Mutating a nanobody against DNA polymerase III subunit alpha

This site posed a problem of mixed chemistry. Greasy side chains lay among charged and polar ones on a set of strands and loops, so a binder had to cover the first kind without leaving the second buried and unpaired. The target was DNA polymerase III subunit alpha from Arachidicoccus rhizosphaerae, possibly a single domain of it, and the binder was a nanobody. Every structure here was computed, and every statement about binding was inferred from those models without any measurement.

Target sequence: MTCLGYLVCIKHTATKKDQRRLHFGNFLDPEGAWLDTVHFPDSAANFPFRGRGFYAFTGIVMEDFGVLTVSVTFMEKVGIKTG

Starting nanobody: QVQLVESGGGLVQAGGSLRLSCAASGSIAGFPIMGWYRQAPGKQREVVATSFASGRTKYADSVKGRFTISRDNDKNTVDLQMNNLKPEDTADYYCRARRYPDYRSSEVYWGQGTQVTVSS

Modelled complex:
């Protein structure tokens, strides 16, 4: 599943299994709906957050109370063209 | 292991208010998803309110405008303020916490429950 979203904020925690930080991204999709992401240590290292802006990302989708959370396996910041 | 203990349940008249509290034995700052669920006798457990890591909250339609979920990371609590209670809100209320130990799985923790009875 490939998503496009605007990054609003990032939060951190440690996983119980490997004791390294988990990152959470809070995105707004093009319709203004929230998309939550989870980034395990290897994913966050390979596809780092680079500040506010638009990102394209893919991963494994989980759902809770109708809210989707994507465990990100690929992410890139996408450029905004002027004009 | 995280243990969740609910409190604040009891008997209240319709139109009244109660505040439920869920105390965690460990830090809740690392839980991306925390919420309150309820189960009436003979019915399946249903979600009432959920607090997401973003700070966003979501409510079941039946409680919107009446219930408010909040986190306090300093106290390690997740509370549910219930206003304008109705007899149909009568249920056992459970605190739930969810986290992701790896890419494909999650761990779910439940409290023991606290009973809310709303008399007409």
């Amino acid at each position: 599943m490939t998503c496009l979203g605007y990054l609003v904020c990032i939060k951190h925690t440690a996983t119980k299994k490997d004791q390294r930080r988990l990152h959470f991204g809070n995105f707004l999709d093009p319709e203004g709906a929230w998309l939550d992401t989870v980034h395990f240590p290897d994913s966050a290292a390979n596809f780092p957050f680079r500040g506010r802006g638009f990102y394209a990302f893919t991963g494994i989708v989980m759902e809770d109370f109708g809210v989707l959370t994507v465990s990100v396996t690929f992410m890139e910041k996408v450029g905004i063209k002027t004009g | 292991q995280v243990q969740l203990v609910e409190s604040g349940g009891g008997l209240v008249q319709a139109g009244g208010s109660l505040r439920l509290s869920c105390a965690a034995s460990g830090s809740i700052a690392g839980f991306p998803i925390m919420g309150w669920y309820r189960q009436a006798p003979g019915k399946q457990r249903e979600v009432v309110a959920t607090s997401f890591a973003s700070g966003r909250t979501k409510y079941a339609d039946s409680v919107k405008g009446r219930f408010t979920i909040s986190r306090d990371n300093d106290k390690n609590t997740v509370d549910l303020q219930m206003n304008n209670l109705k007899p149909e809100d009568t249920a056992d209320y459970y605190c739930r916490a969810r986290r992701y130990p790896d890419y494909r799985s999650s761990e779910v923790y439940w409290g023991q429950g606290t009973q809310v009875t709303v008399s007409s």

Positions are counted sequentially along each chain, not by an antibody numbering scheme. In the starting model, the binder's CDR1 loop rested on target F24 and D64, while CDR2 reached target W34, D36, F65 and V67. CDR3 met the target's acidic stretch at E63 and D64 and a hydrophobic patch formed by V38, F40, I60 and M62. Each mutant was made from the best design so far and compared with it.

Mutant 1. In this binder, F to Q at position 52 was predicted to reduce binding. F52, in CDR2, had packed against target V67, and with glutamine the complex could not be modelled with confidence. A polar amide was probably a poor substitute for a ring lying on a purely hydrocarbon side chain. F52 stayed.

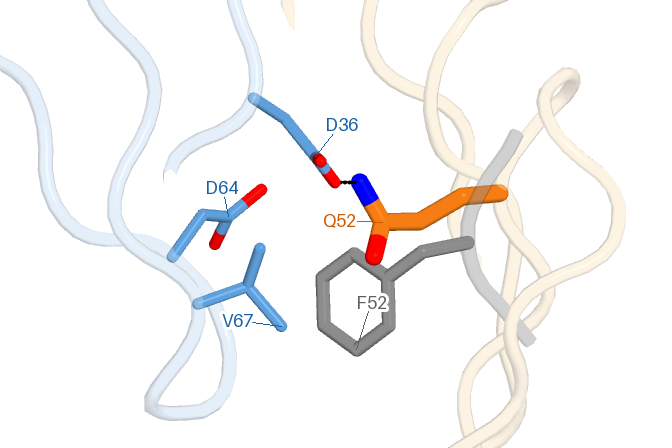
F to Q at position 52 near target D36, D64 and V67, with the old side chain gray, the new one orange and target residues blue. Each close-up shows one of several predicted models, with close polar atoms joined by dashes; the text follows the consensus of the predictions, so the two can differ.

Mutant 2. K to F at position 58, assessed against the target, gave a large predicted loss in affinity. K58 of CDR2 had done two jobs, lying against target F65 and hydrogen bonding to its backbone. Phenylalanine has no side-chain donor for that bond, which may explain the loss, although the mutant gave no reliable structure to inspect. The lysine was kept.

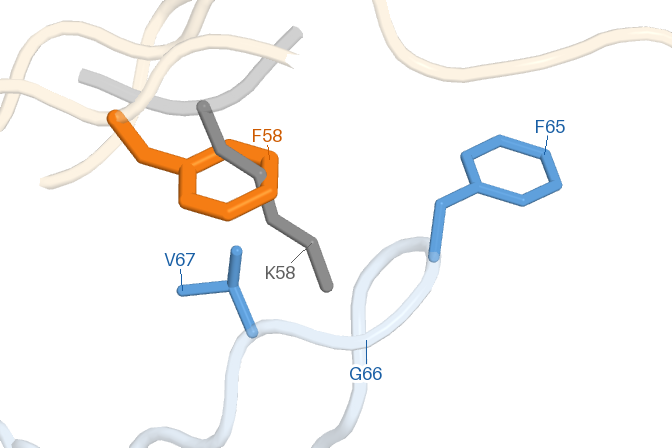
K to F at position 58, beside target F65, G66 and V67.

Mutant 3. For binding to the target, S to T at position 105 was predicted to be detrimental. This CDR3 residue only grazed target M62, whether serine or threonine, so the contacts did not explain the result. The serine remained.

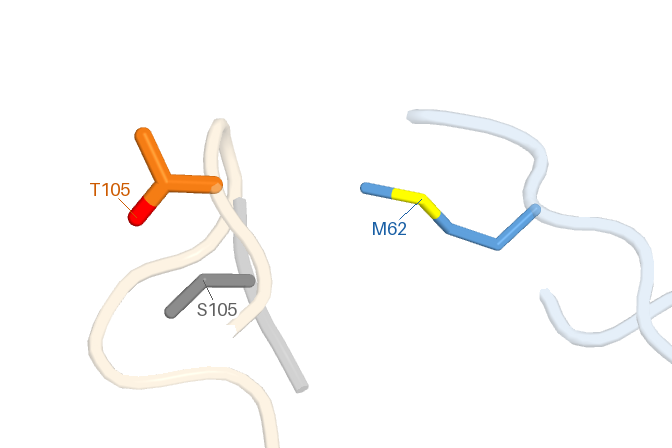
S to T at position 105, with target M62.

Mutant 4. With R to T at position 98, the mutant was expected to bind more weakly than the best design so far. R98 in CDR3 had formed a salt bridge with target D64 and a hydrogen bond to the backbone of target E63. No dependable pose emerged for threonine, which is uncharged and presumably too short to serve either partner. The mutation was dropped.

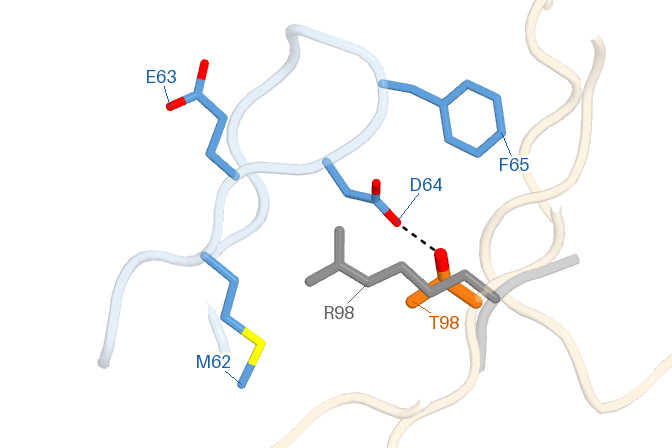
R to T at position 98, near target M62, E63, D64 and F65.

Mutant 5. Y to L at position 103 left predicted binding about the same. The CDR3 tyrosine had packed on target F40, and leucine kept that contact while also reaching target T73. An aromatic ring therefore seemed unnecessary for covering F40. With no clear gain, the mutation was not carried forward.

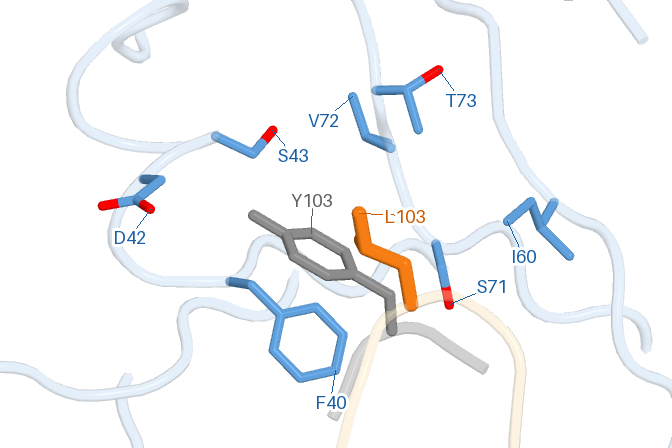
Y to L at position 103, with target residues including F40, S71 and T73.

Mutant 6. F to H at position 52 brought a large loss in computed affinity. Histidine preserved a flat ring where F52 had met target V67, yet the binder could no longer be placed with any certainty. Its ring is smaller and carries two polar nitrogens, suggesting that flatness alone did not satisfy this spot. F52 was retained.

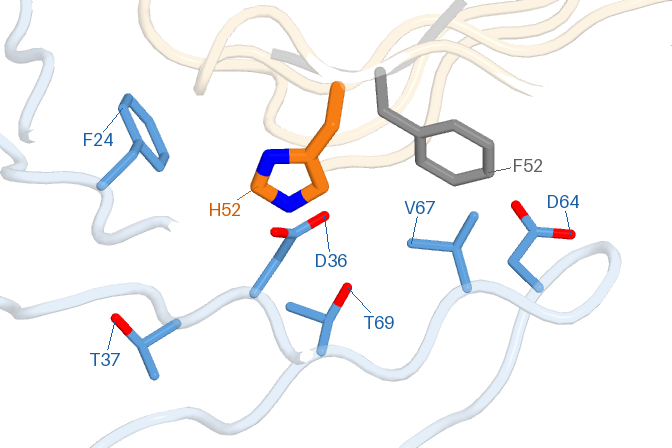
F to H at position 52, with target residues including F24, D36 and V67.

Mutant 7. For modelled binding, G to R at position 55 was roughly neutral. The CDR2 glycine had only brushed target K11, and arginine found no lasting partner, though binder T50 picked up a contact with target F65. The long side chain probably stayed in solvent, where it could neither help nor hurt much. It was not adopted.

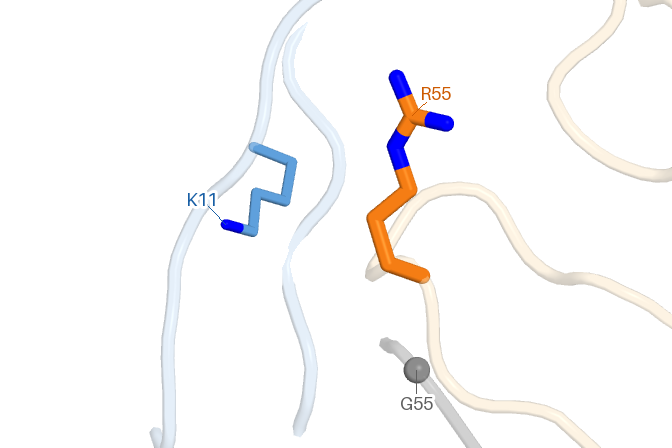
G to R at position 55, with target K11.

Mutant 8. F to I at position 52 made a mutant predicted to bind more weakly than the best design so far. Isoleucine is hydrophobic, like the phenylalanine that had covered target V67, but it yielded no trustworthy model. Together with the glutamine and histidine results, this suggested that the position needed a broad ring as well as a nonpolar surface. Phenylalanine stayed.

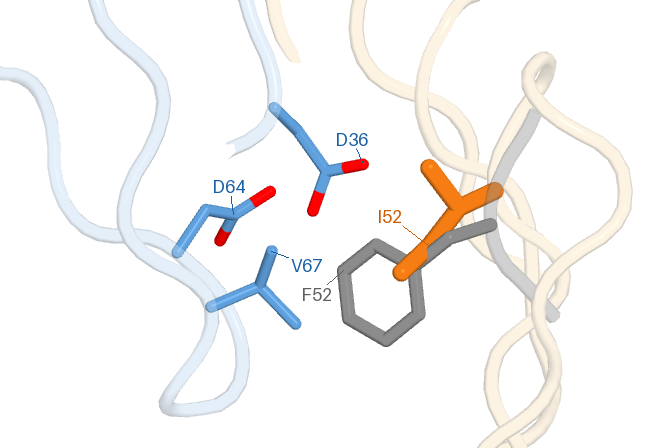
F to I at position 52, near target D36, D64 and V67.

Mutant 9. In this binder, K to Y at position 58 was predicted to reduce binding sharply. Tyrosine can donate a hydrogen bond, but its hydroxyl sits on a rigid ring, and the mutant's pose was unresolved. Since both aromatics fared badly, lysine's slim, flexible chain and charged tip seemed better suited to lying along target F65 while reaching its backbone. K58 remained.

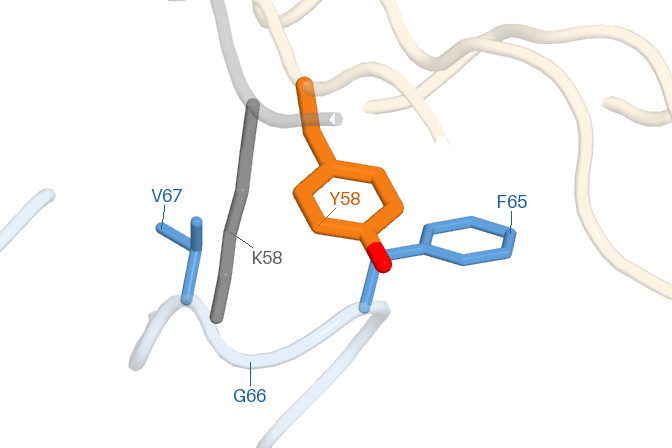
K to Y at position 58, beside target F65, G66 and V67.

Mutant 10. R to K at position 56 came out with a predicted loss in affinity. R56 of CDR2 had packed on target W34 and formed a salt bridge with target D36. Lysine preserved the charge but gave no convincing arrangement of the complex. Arginine's flat guanidinium group can lie against a ring while pairing with a carboxylate, and that combination probably mattered, so R56 was kept.

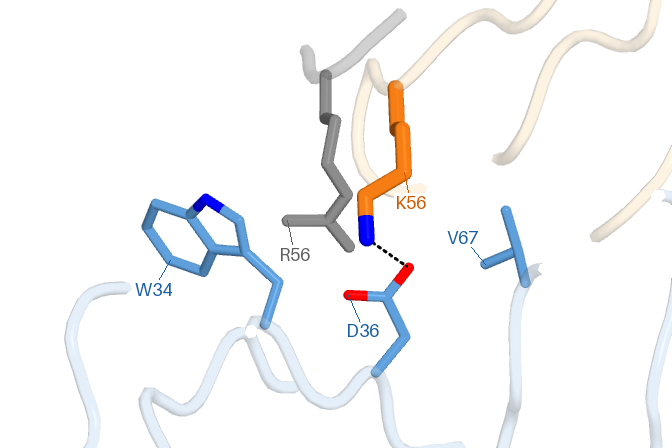
R to K at position 56, with target W34, D36 and V67.

Mutant 11. For binding to the target, Y to F at position 100 was predicted to be beneficial. The CDR3 tyrosine had packed on target V38, F40 and M62, and phenylalanine held these while adding target I60, T69, V70 and S71. In CDR1, binder P32 traded target F24 for V38 and T69, and binder I33 gained target M62. Removing a hydroxyl, which is costly to bury without a partner, probably let the ring settle further into this largely nonpolar patch. This mutant became the best design so far.

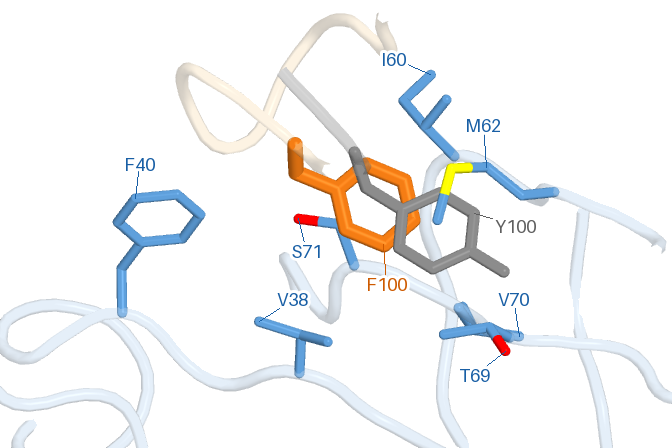
Y to F at position 100, with the old binder laid onto the new pose, among target V38, F40, I60, M62, T69, V70 and S71.

Mutant 12. With Y to P at position 103, predicted binding was weaker than for the best design so far. In the F100 design, Y103 had packed on target F40 and T73, and its backbone had hydrogen bonded to target S71. Proline kept only the F40 contact. Elsewhere, binder P32 slipped from target T69 back to F24, and binder I33 lost target M62. New contacts, from binder S54 to target D36 and binder R104 to target I60, apparently did not compensate. The mutation was set aside.

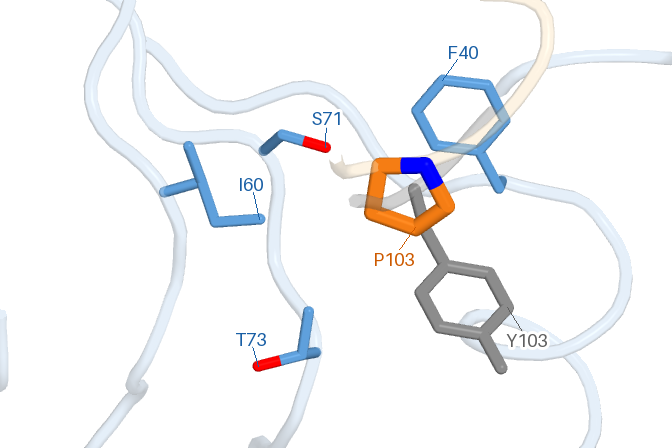
Y to P at position 103, with target F40, I60, S71 and T73.

Mutant 13. R to Y at position 96 lowered predicted binding. R96 in CDR3 had formed a salt bridge with target D64, whereas tyrosine packed on target F65 and the whole pose shifted. Binder framework residues Y37 and R45 also met F65, but CDR1 lost its contacts with target V38, M62 and T69. The salt bridge had probably helped to hold the binder in register, and R96 stayed.

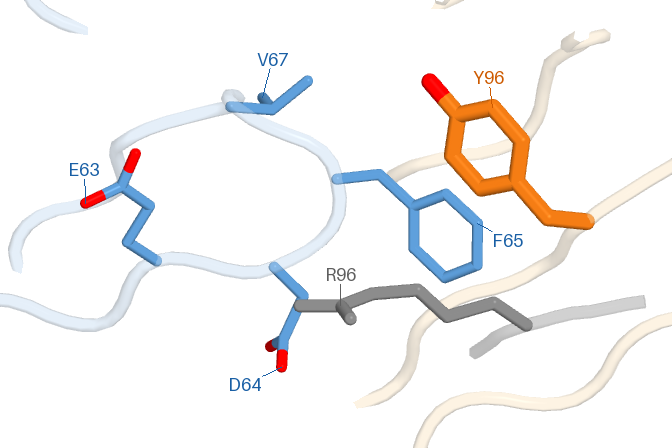
R to Y at position 96, near target E63, D64, F65 and V67.

Mutant 14. F to E at position 52 produced a large predicted loss in affinity, and no credible pose. Glutamate removed the ring that had covered target V67 and put a negative charge in the neighbourhood of target D36 and D64. Repulsion may thus have added to the lost packing. F52 was again kept.

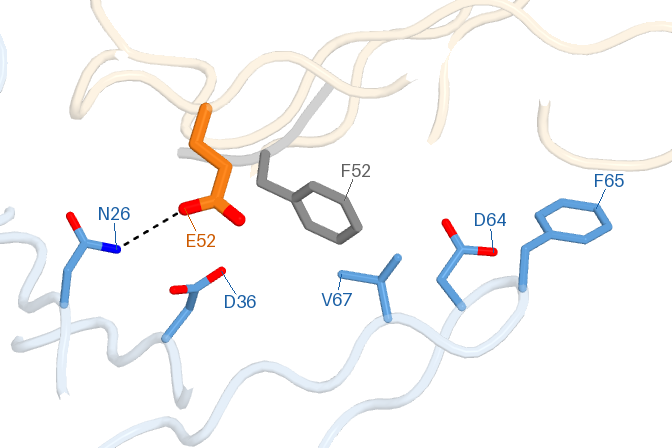
F to E at position 52, with target residues including D36, D64 and V67.

Mutant 15. For modelled binding, S to E at position 54 was strongly detrimental. In the best design so far, this CDR2 serine had packed on target N26, with its backbone hydrogen bonded to target K11. Glutamate might have been expected to pair with that lysine, but the mutant could not be positioned reliably. Crowding, or repulsion from nearby target D36, could have been responsible. The serine remained.

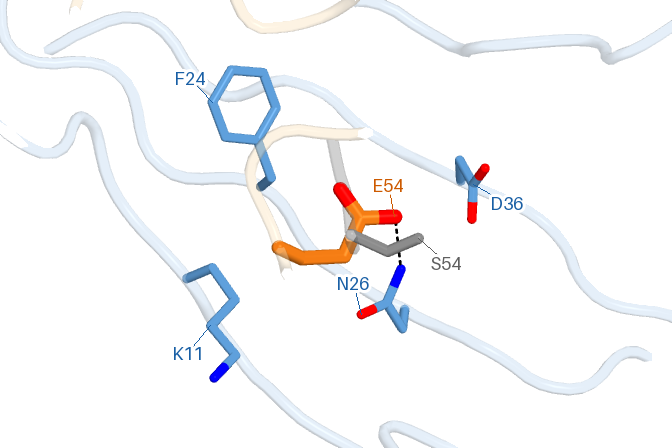
S to E at position 54, with target K11, F24, N26 and D36.

Mutant 16. R to Y at position 104 gave a mutant predicted to bind more tightly than the best design so far. By this stage the CDR3 arginine made only a glancing contact with target I60, and tyrosine touched target I60 and T73 just as lightly. The clearer change was next door, where binder Y103 gained packing on target S43 and a hydrogen bond to its backbone. The benefit may therefore have come indirectly, through the shape of the loop. Y104 was carried forward alongside F100.

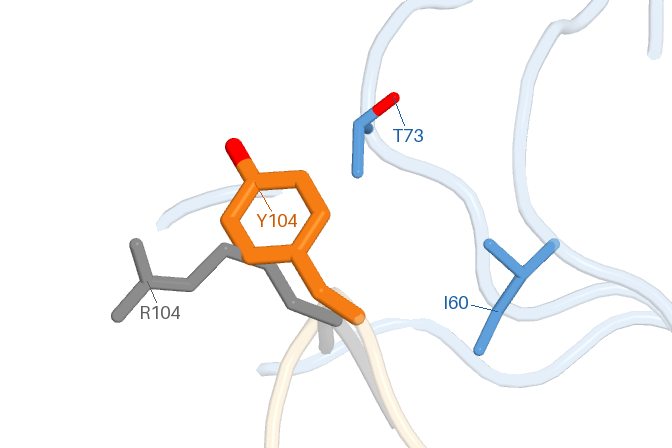
R to Y at position 104, with target I60 and T73.

Mutant 17. In this binder, now carrying Y104, Y to P at position 103 was predicted to boost binding. Proline gave up the tyrosine's contacts with target S43 and T73, but kept both the packing on target F40 and the backbone hydrogen bond to target S71. That bond had been lost in mutant 12, where the same mutation sat beside R104. Proline restricts the backbone, so it plausibly helped only when its neighbour favored a compatible loop shape. The mutation was kept.

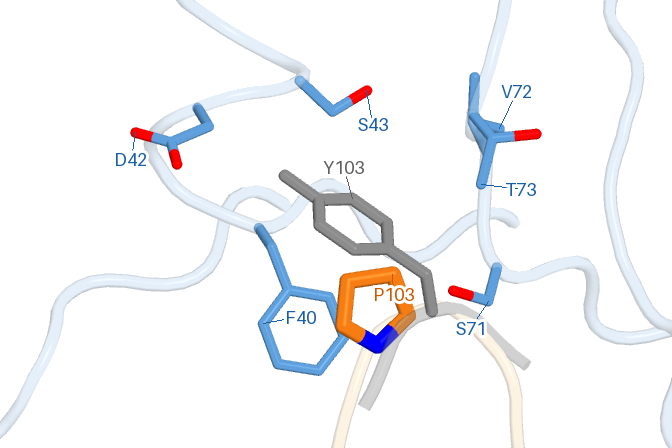
Y to P at position 103, with target residues including F40, S43, S71 and T73.

The best design overall combined Y to F at position 100, Y to P at position 103 and R to Y at position 104. It was predicted to bind far better than the starting nanobody, although its interface was modelled with only moderate confidence.

Final nanobody: QVQLVESGGGLVQAGGSLRLSCAASGSIAGFPIMGWYRQAPGKQREVVATSFASGRTKYADSVKGRFTISRDNDKNTVDLQMNNLKPEDTADYYCRARRFPDPYSSEVYWGQGTQVTVSS

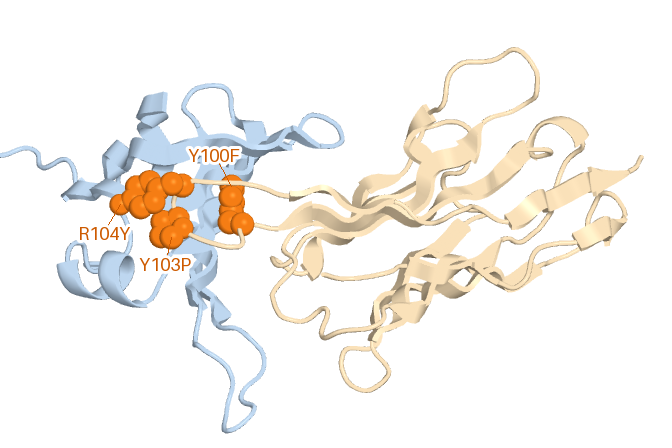
The whole final complex, with the target pale blue, the binder pale orange and the side chains that differ from the start as orange spheres.

The predictions favored a nonpolar ring at binder position 100, seated among target V38, F40, I60 and M62, and phenylalanine at position 52 over target V67. Around these they favored specific positive side chains: R56 against target W34 and D36, K58 along target F65, and R96 and R98 paired with target D64. At the edge of the hydrophobic patch, they favored tyrosine at binder position 104 near target T73 and, only in its company, proline at 103 against target F40 and S71.

They disfavored a hydroxyl on the ring at binder position 100, polar or branched replacements at 52, glutamate at 54, aromatics at 58 and the loss of either arginine facing target D64. Even lysine at binder position 56 and threonine at 105 were disfavored, so a close chemical resemblance was not enough to preserve predicted binding.